# Side-chain swaps in a nanobody against an FHA domain

Our target is a bacterial FHA domain-containing protein.

Here is its sequence: MKLTKCASGHFYDADKYPECPYCNTGLQTDSSIVRSGAAEENPEETPVEPAVPAAAPAGPVAGWLVVLDGEAKGRDLRLGVGRTFLGLNKDGTPVTLSADAPLSLRQAVLVYDGEAKTYTLLPGSSQELCYLGDTALLEPQELAGEETLRLGTATLKFVPFCGPDFSW

Here is our starting nanobody, numbered sequentially along the chain: EVQLVESGGGLVQPGGSLTLSCAASGSISNISSMAWYRQAPGKKRELVAEILPFDFPLYMDSVKGRFTISRDNAKNSVYLQMNSLRAEDTAVYYCAADITDLDGEQSPHWGQGTLVTVSS

The two are predicted to dock like this:
């Protein structure tokens, strides 16, 4: 993978595409909100940032992302039917975000479709990329189970609950 | 400034159809997703349908096969085609969008809602 940034701010694989394929997808990768929030002149005011808007999914469990390393090792993120927004807390630990969270915090979106019985991982709007294995997540990828994701420095294992033998 | 405006709500008989429209206007650089939510009397607001990035559609289970979400990026508009309407579809329907404005600020925006009433 040759990770390249186009003039519009999208990341793409230059080994796969001669020019950015994502300019018309509605995907926004601008992180100016995150950068404009830095207070260089008043460092003591920086630690008083509001908590990251988090929300647990409602309804039945569709699976888990289990943290494999760091201080949060062994914690799970519960996945529900429909969409789950993925990002990081201020301390770098993984979190499921509420729908009202700023777009710049959304590193990825995991969708479980109960009718199709498929898990799809989509890139979020954050400049912080999610990785699927060693590969940056630049377009939707269907997950089969047991994949390793990376959010920041945290490594997570994807564990589906639903599949061909069980669904709600 | 950004504004979402819904239209197309009204009174319809069970089994009927309606098309809801929502147009976003103002200082918009990009819209990454558009969605429809609804809130029935005495209930919490719930997601009905959404078009995520890469034109990826998502529907709540009770509307699959009856409702279709679509989007016109040139018009900054989202539509909800509602067929085979039932009494339980009665609600105020809200348009929502994840928008980047011309100053680069990214946030969710909401419309004011349009009432759909399904009754005989």
């Amino acid at each position: 993978m040759k990770l390249t940034k186009c003039a519009s701010g999208h990341f793409y694989d230059a080994d796969k595409y001669p020019e950015c394929p994502y300019c018309n997808t509605g995907l926004q990768t601008d992180s100016s909100i995150v950068r404009s929030g830095a207070a260089e002149e008043n460092p003591e005011e920086t630690p008083v940032e509001p908590a990251v808007p988090a929300a647990a999914p409602a309804g039945p469990v569709a699976g888990w992302l289990v943290v494999l390393d760091g201080e949060a090792k062994g914690r799970d993120l519960r996945l529900g039917v429909g969409r789950t927004f993925l990002g990081l807390n201020k301390d770098g630990t993984p979190v499921t975000l509420s729908a009202d969270a700023p777009l710049s915090l959304r590193q990825a979106v995991l969708v479980y479709d109960g009718e199709a019985k498929t898990y799809t991982l989509l890139p979020g709007s954050s400049q912080e990329l999610c990785y699927l294995g060693d590969t940056a997540l630049l377009e939707p990828q269907e997950l089969a189970g047991e994949e390793t994701l990376r959010l920041g420095t945290a490594t997570l294992k994807f564990v589906p609950f639903c599949g061909p033998d069980f669904s709600w | 400034e950004v504004q979402l405006v819904e239209s197309g709500g009204g009174l319809v008989q069970p089994g009927g159809s309606l098309t809801l429209s929502c147009a976003a206007s103002g200082s918009i650089s990009n819209i990454s997703s558009m969605a429809w939510y609804r809130q029935a009397p005495g209930k919490k607001r719930e997601l009905v349908a959404e078009i995520l990035p890469f034109d990826f559609p998502l529907y709540m289970d009770s509307v699959k096969g009856r409702f279709t979400i679509s989007r016109d990026n040139a018009k900054n508009s989202v539509y909800l085609q509602m067929n085979s309407l039932r009494a339980e579809d009665t609600a105020v329907y809200y348009c929502a969008a994840d928008i980047t404005d011309l100053d680069g600020e990214q946030s969710p925006h909401w419309g004011q809602g349009t009432l759909v009433t399904v009754s005989s």

Every structure and binding effect we discuss is computed, not measured.

## Mutant 1: F54M

F54M, in the binder's CDR2, is predicted to disfavor binding. The phenylalanine lies against target Y22, L27, P123, E139 and P140, whereas the methionine mutant cannot be placed reliably on the target. Both side chains are hydrophobic, so the flat, rigid ring may be what matters. We keep F54.

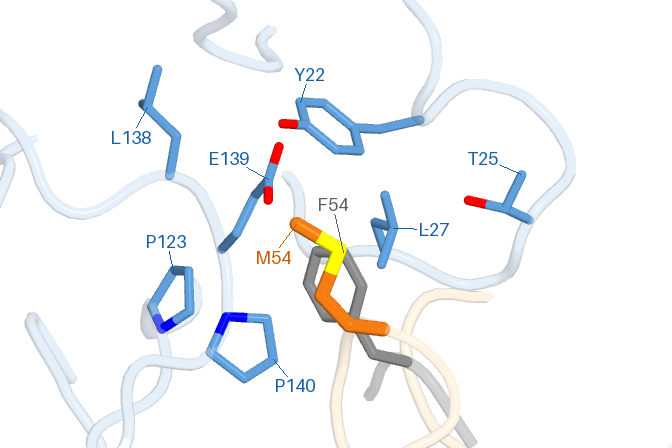
F54M beside target Y22, L27, P123, E139 and P140, with the old side chain gray, the new one orange and target residues blue. Each close-up shows one of several predicted models, with close polar atoms joined by dashes; a bond that most other predictions lack is treated as absent in the text.

## Mutant 2: L52F

Once L52F is in CDR2, predicted affinity is higher. Leucine only grazes target R83, V109, V111 and L122, while phenylalanine settles onto the strand residues V109 and L122. The larger ring probably reaches this hydrophobic surface better. The binder also shifts, bringing its framework L47 against target R83 and taking its F54 off target P123. We carry L52F forward.

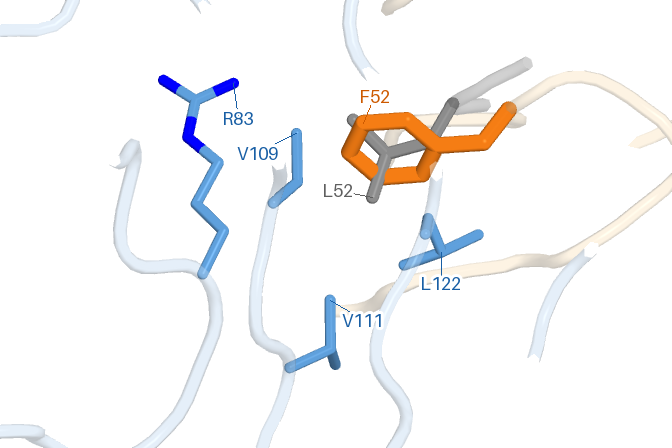
L52F with target R83, V109, V111 and L122.

## Mutant 3: S32Y/G104A

Assuming the binder acquires S32Y/G104A, we expect a far more stable complex. In CDR1, tyrosine keeps serine's backbone hydrogen bond with target G26, adds one to the backbone of target P123, and rests against target L27, G124 and S125. In CDR3, A104 merely brushes target L103, which binder S107 also meets as the pose adjusts.

Tyrosine, offering both a broad ring and a hydroxyl, looks like the main contributor, but the swaps are not tested separately. Both go forward.

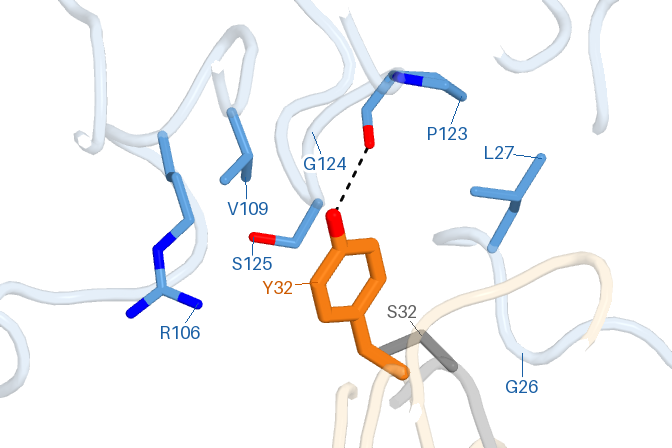
S32Y with target G26, L27, P123, G124 and S125.

## Mutant 4: D101E/A104G/P108E

It would seem that D101E/A104G/P108E leaves predicted affinity higher. Direct contacts hardly explain why: among these CDR3 residues, E101 has no lasting partner, G104 skims target R35 and E108 skims target L103.

The benefit may be indirect. In the shifted pose, binder N30 hydrogen-bonds to the backbone of target G26, binder P53 rests on that same glycine, and binder Y32 leans on target P123. This becomes the best design so far, with glycine restored at 104.

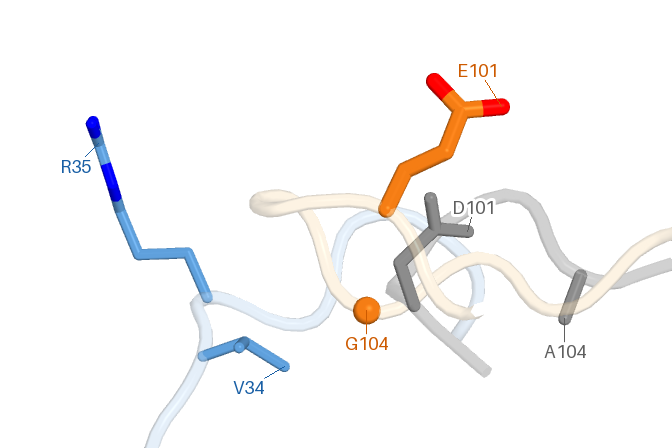
A104G and D101E near target V34 and R35, with the old binder laid onto the new pose.

## Mutant 5: F54Y

The swap is F54Y, and the predicted hold on the target is neither tighter nor looser. Tyrosine preserves the packing with target Y22, E139 and P140, and adds contact with target T25 and hydrogen bonds to the backbones of T25 and L138. Perhaps those bonds only repay the cost of displacing water. We stay with phenylalanine.

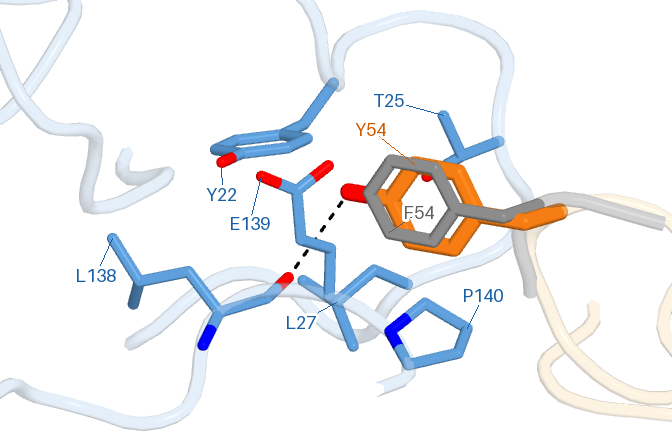
F54Y with target Y22, T25, L138, E139 and P140.

## Mutant 6: P53T/L102E

P53T/L102E, within the binding loops, disfavors binding in the prediction. Binder P53 sits against target G26 and L27, and threonine retains only L27. Binder L102 loses its faint touch on target R35 on becoming glutamate, and framework N73 stops packing against target N24. Proline's rigidity may help shape CDR2, though either swap could be responsible. We take neither.

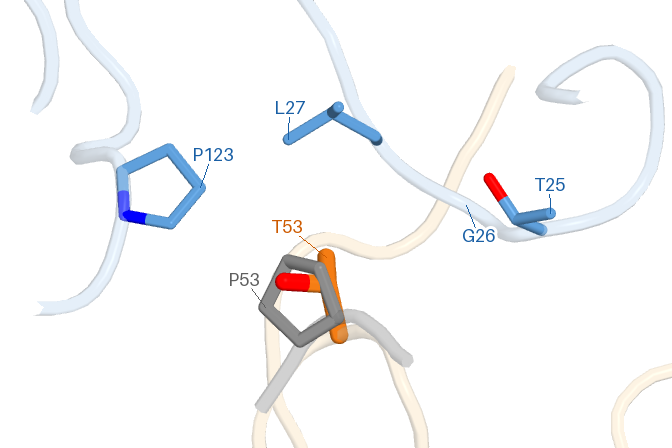
P53T with target T25, G26, L27 and P123.

## Mutant 7: F54Q/L58W/D103I

Once F54Q/L58W/D103I is in the sequence, computed affinity is far lower. No trustworthy bound arrangement emerges, so we can reason only from the old contacts. Glutamine removes the ring facing target Y22, E139 and P140, tryptophan puts bulk beside target R83, and isoleucine removes a negative charge near target R35. We cannot divide the blame, and all are dropped.

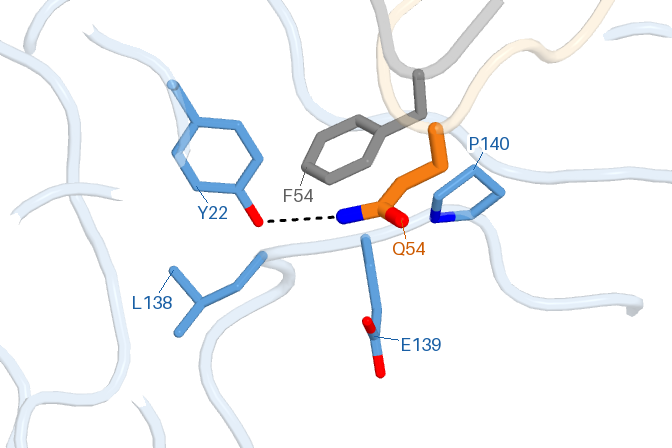
F54Q with target Y22, L138, E139 and P140.

## Mutant 8: F52W

If the binder acquires F52W, the modelled complex is far less stable. Tryptophan still covers target V109 and L122, and even reaches target R83 and F85. But binder Y37 loses its hydrogen bond to that arginine, suggesting that the bigger ring disturbs the polar contacts next door. Leucine appears too small here and tryptophan too large, so F52 stays.

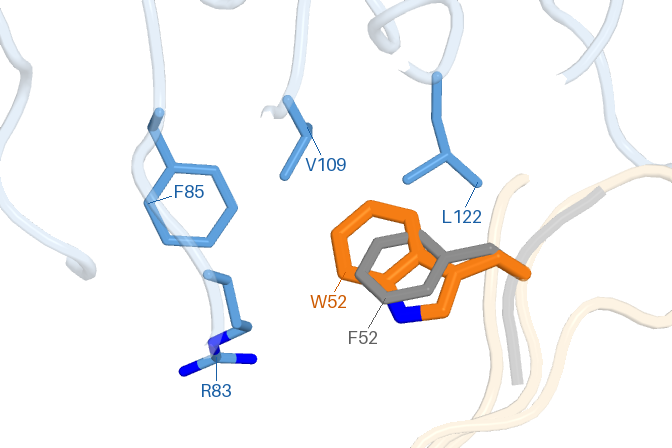
F52W with target R83, F85, V109 and L122.

## Mutant 9: Y32L/F54K/Q106S

Y32L/F54K/Q106S appears to leave predicted affinity much lower. The mutant has no dependable pose to inspect, but consider what it gives up: the tyrosine against target P123 to S125, the phenylalanine against target Y22 and P140, and the glutamine that hydrogen-bonds to target Q28 and S125. Every CDR plausibly loses an anchor. The best design so far stands.

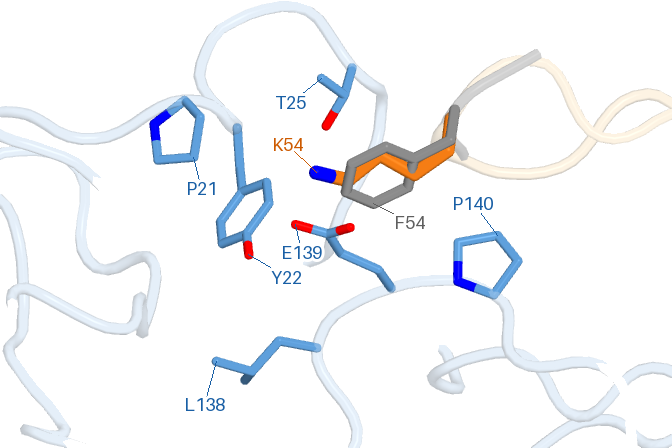
F54K near target Y22, E139 and P140, with the mutant laid onto the earlier design's pose.

## Mutant 10: L58N/I99L/E101Y

Now take L58N/I99L/E101Y. The predicted hold is much looser. Binder L58 lies along target R83, whereas polar asparagine scarcely reaches it. Binder L99 and Y101 make only glancing contact with target L103 and S8, respectively.

The pose moves, and despite some new packing, the hydrogen bonds from binder N30 to target G26 and binder Y37 to target R83 disappear. Losing leucine's support for the arginine is one possible cause. We keep none of these swaps.

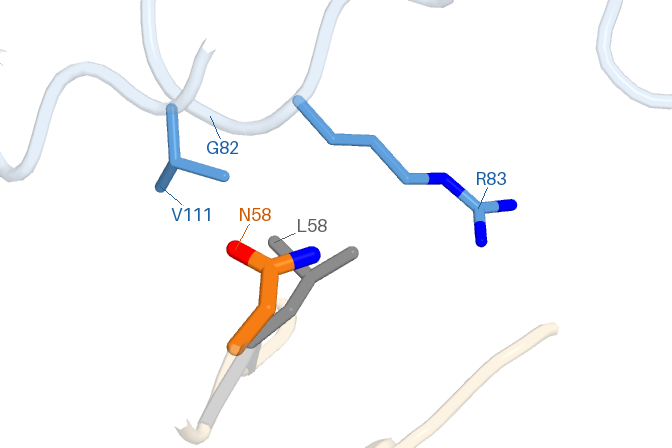
L58N near target G82, R83 and V111, with the old binder laid onto the new pose.

## Mutant 11: P53T/F54R

P53T/F54R, within CDR2, is predicted to disfavor binding strongly. Threonine trades target G26 and L27 for P123. Arginine retains only target P140, with no salt bridge to the neighboring E139. As the binder shifts, its N30 and N73 lose their hydrogen bonds to target G26 and N24. These polar replacements seem to fit the target loops poorly, and we leave them behind.

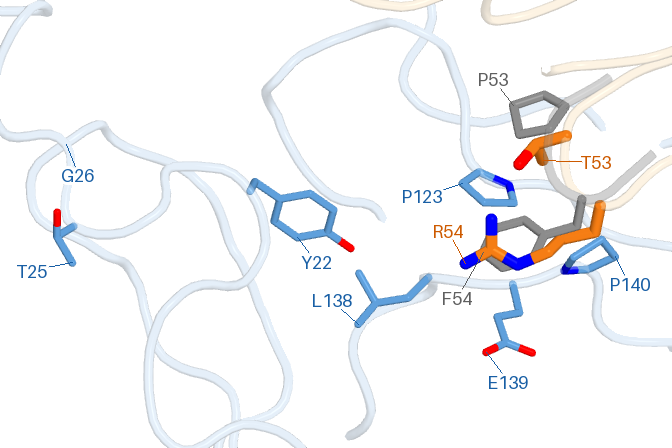
P53T and F54R with target Y22, G26, P123, E139 and P140.

## Mutant 12: I31V

With I31V in CDR1, expected affinity is essentially unchanged. Isoleucine and valine both just brush target G26. Both are branched and hydrophobic, and the carbon we remove apparently does little at the interface. We retain I31.

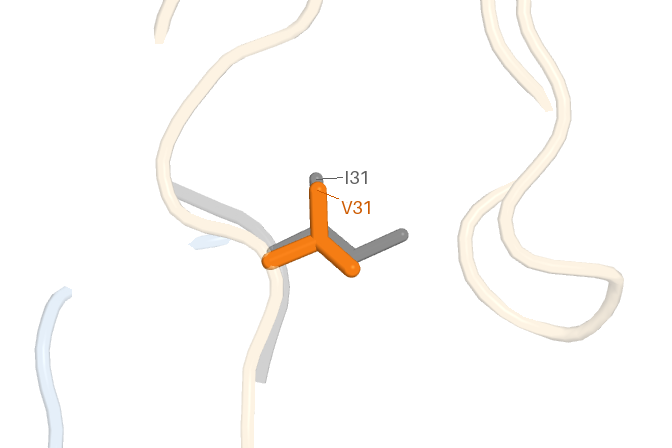
I31V, with no target residue close enough to be drawn.

## Mutant 13: I31Y/G104W

Assuming the binder takes on I31Y/G104W, the complex is predicted to be much less stable. The old residues lightly touch target G26 and R35, and neither new ring finds a steady partner.

The binder repositions, gaining packing on target V111 and L103, but its N30 loses the bond to target G26, and its Y37 and L47 let go of target R83. Added bulk, or the loss of glycine's flexibility, may distort the loops. Neither swap is kept.

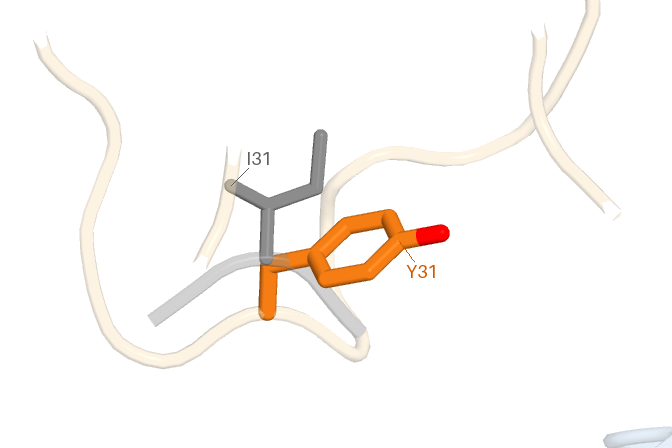
I31Y, with no target residue near enough to appear.

## Mutant 14: Y32L/S107Y

It would seem that Y32L/S107Y leaves computed affinity far lower. Leucine has no hydroxyl, and it loses tyrosine's hydrogen bond to target P123 along with the close fit over P123 to S125. Binder Y107, like the serine before it, hardly meets target L103.

In the altered pose, binder N30 turns from target G26 to H10, and binder P53 leaves target G26 and L27 for Y22. Losing Y32 is the likelier cause, though it is not isolated. We discard both swaps.

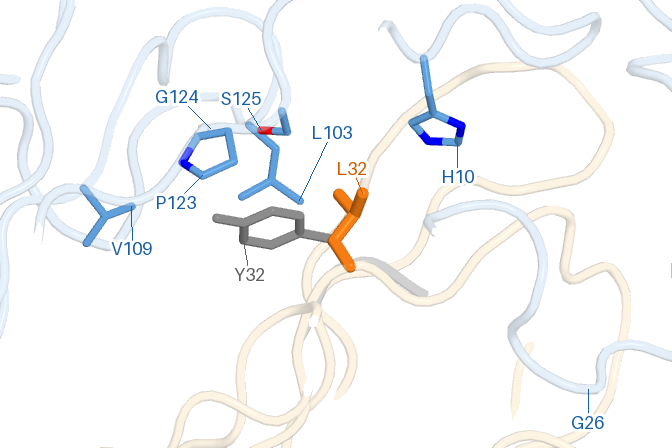
Y32L with target H10, L103, P123, G124 and S125.

## Mutant 15: F54G/L58F/Q106E

The change is F54G/L58F/Q106E, and the modelled hold is far looser. Where this mutant sits is uncertain, so we have no new contacts to read. Glycine deletes the ring facing target Y22, phenylalanine enlarges the side chain beside target R83, and glutamate replaces an amide that bonds to target Q28 and S125 with a charged group unable to donate hydrogen bonds. Any of these could hurt, and none goes forward.

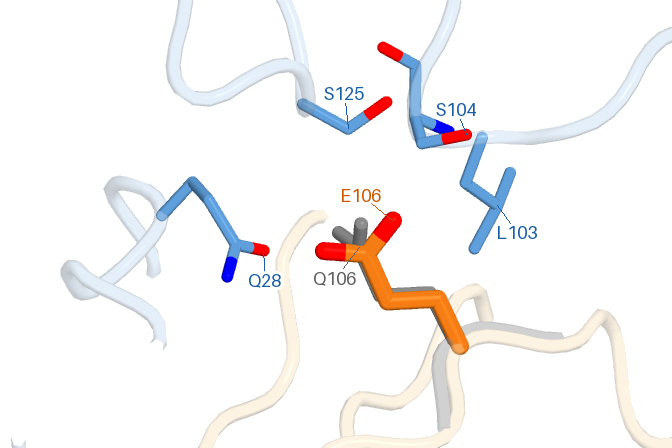
Q106E near target Q28, L103, S104 and S125, with the mutant laid onto the earlier design's pose.

## Mutant 16: F54G/Q106S

F54G/Q106S, in CDR2 and CDR3, is computed to disfavor binding heavily. Glycine makes no stable contact where phenylalanine meets target Y22, E139 and P140. Serine, probably too short, loses glutamine's hydrogen bonds to target Q28 and S125 and only grazes target L103. The pose shifts too, taking binder P53 off target G26. We keep the best design so far.

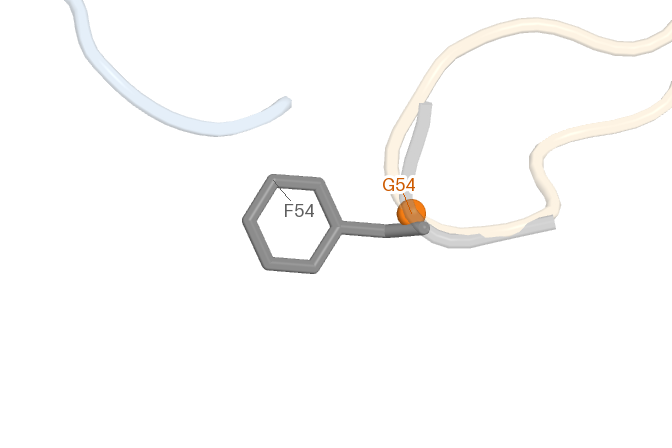
F54G, with the old binder laid onto the new pose and no target residue close enough to be drawn.

## Mutant 17: F54G

Once F54G alone is in the sequence, predicted affinity is far lower. Only a faint touch on target P140 remains. The binder moves, its N30 loses the bond to target G26, and its P53 comes off target G26 and L27. This swap is enough by itself for a large predicted loss, which suggests that the ring also keeps its neighbors seated. F54 stays.

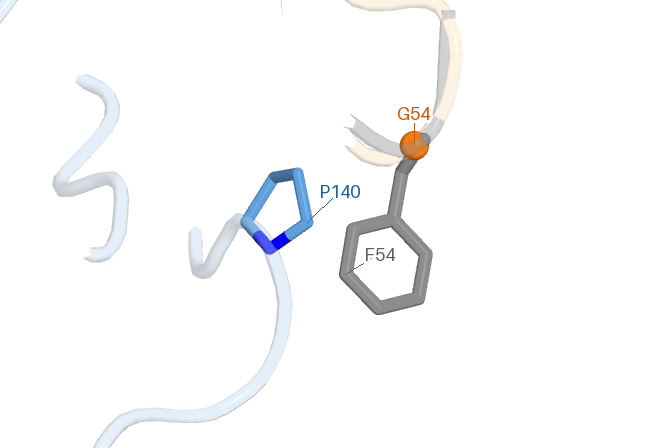
F54G near target P140, with the old binder laid onto the new pose.

## What this target wants from a binder

The best design overall is mutant 4. It differs from the start by S32Y/L52F/D101E/P108E and is predicted to bind far better, with a confidently modelled interface.

Here is its sequence: EVQLVESGGGLVQPGGSLTLSCAASGSISNIYSMAWYRQAPGKKRELVAEIFPFDFPLYMDSVKGRFTISRDNAKNSVYLQMNSLRAEDTAVYYCAADITELDGEQSEHWGQGTLVTVSS

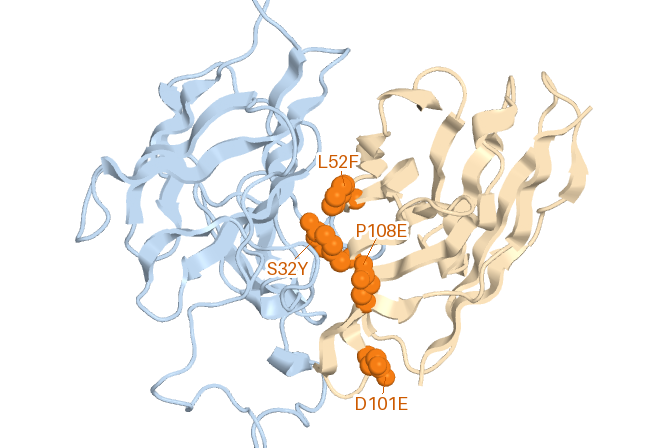
The whole final complex, with the target pale blue, the binder pale orange and the side chains that differ from the start as orange spheres.

So what should you take away? The predictions favor well-fitted aromatic rings at binder positions 32, 52 and 54. At 32 they favor tyrosine, which covers the target's P123 to S125 loop and bonds to its backbone. At 52 they favor phenylalanine, sized for target V109 and L122. At 54, against target Y22, E139 and P140, phenylalanine and tyrosine do about equally well.

Around those rings, the favored design keeps P53 on target G26 and L27, and F56 on target V111, T120 and L122. Its Y37, L47, E50 and L58 surround target R83 with a hydrogen bond, a salt bridge and nonpolar packing. Its K64 and D98 pair with target D113 and R106, while its polar N30, N73, T100 and Q106 hydrogen-bond to the target's loops. None of these supporting positions is swapped alone, so their individual importance is less certain.

The predictions argue against methionine or glycine at binder position 54 and tryptophan at 52. More tentatively, from combined swaps, they discourage other nonaromatic residues at 54, bulky rings at 31 and 104, and replacing Y32, P53, L58 or Q106. They favor a side chain that fills its own space while leaving the surrounding hydrogen bonds intact.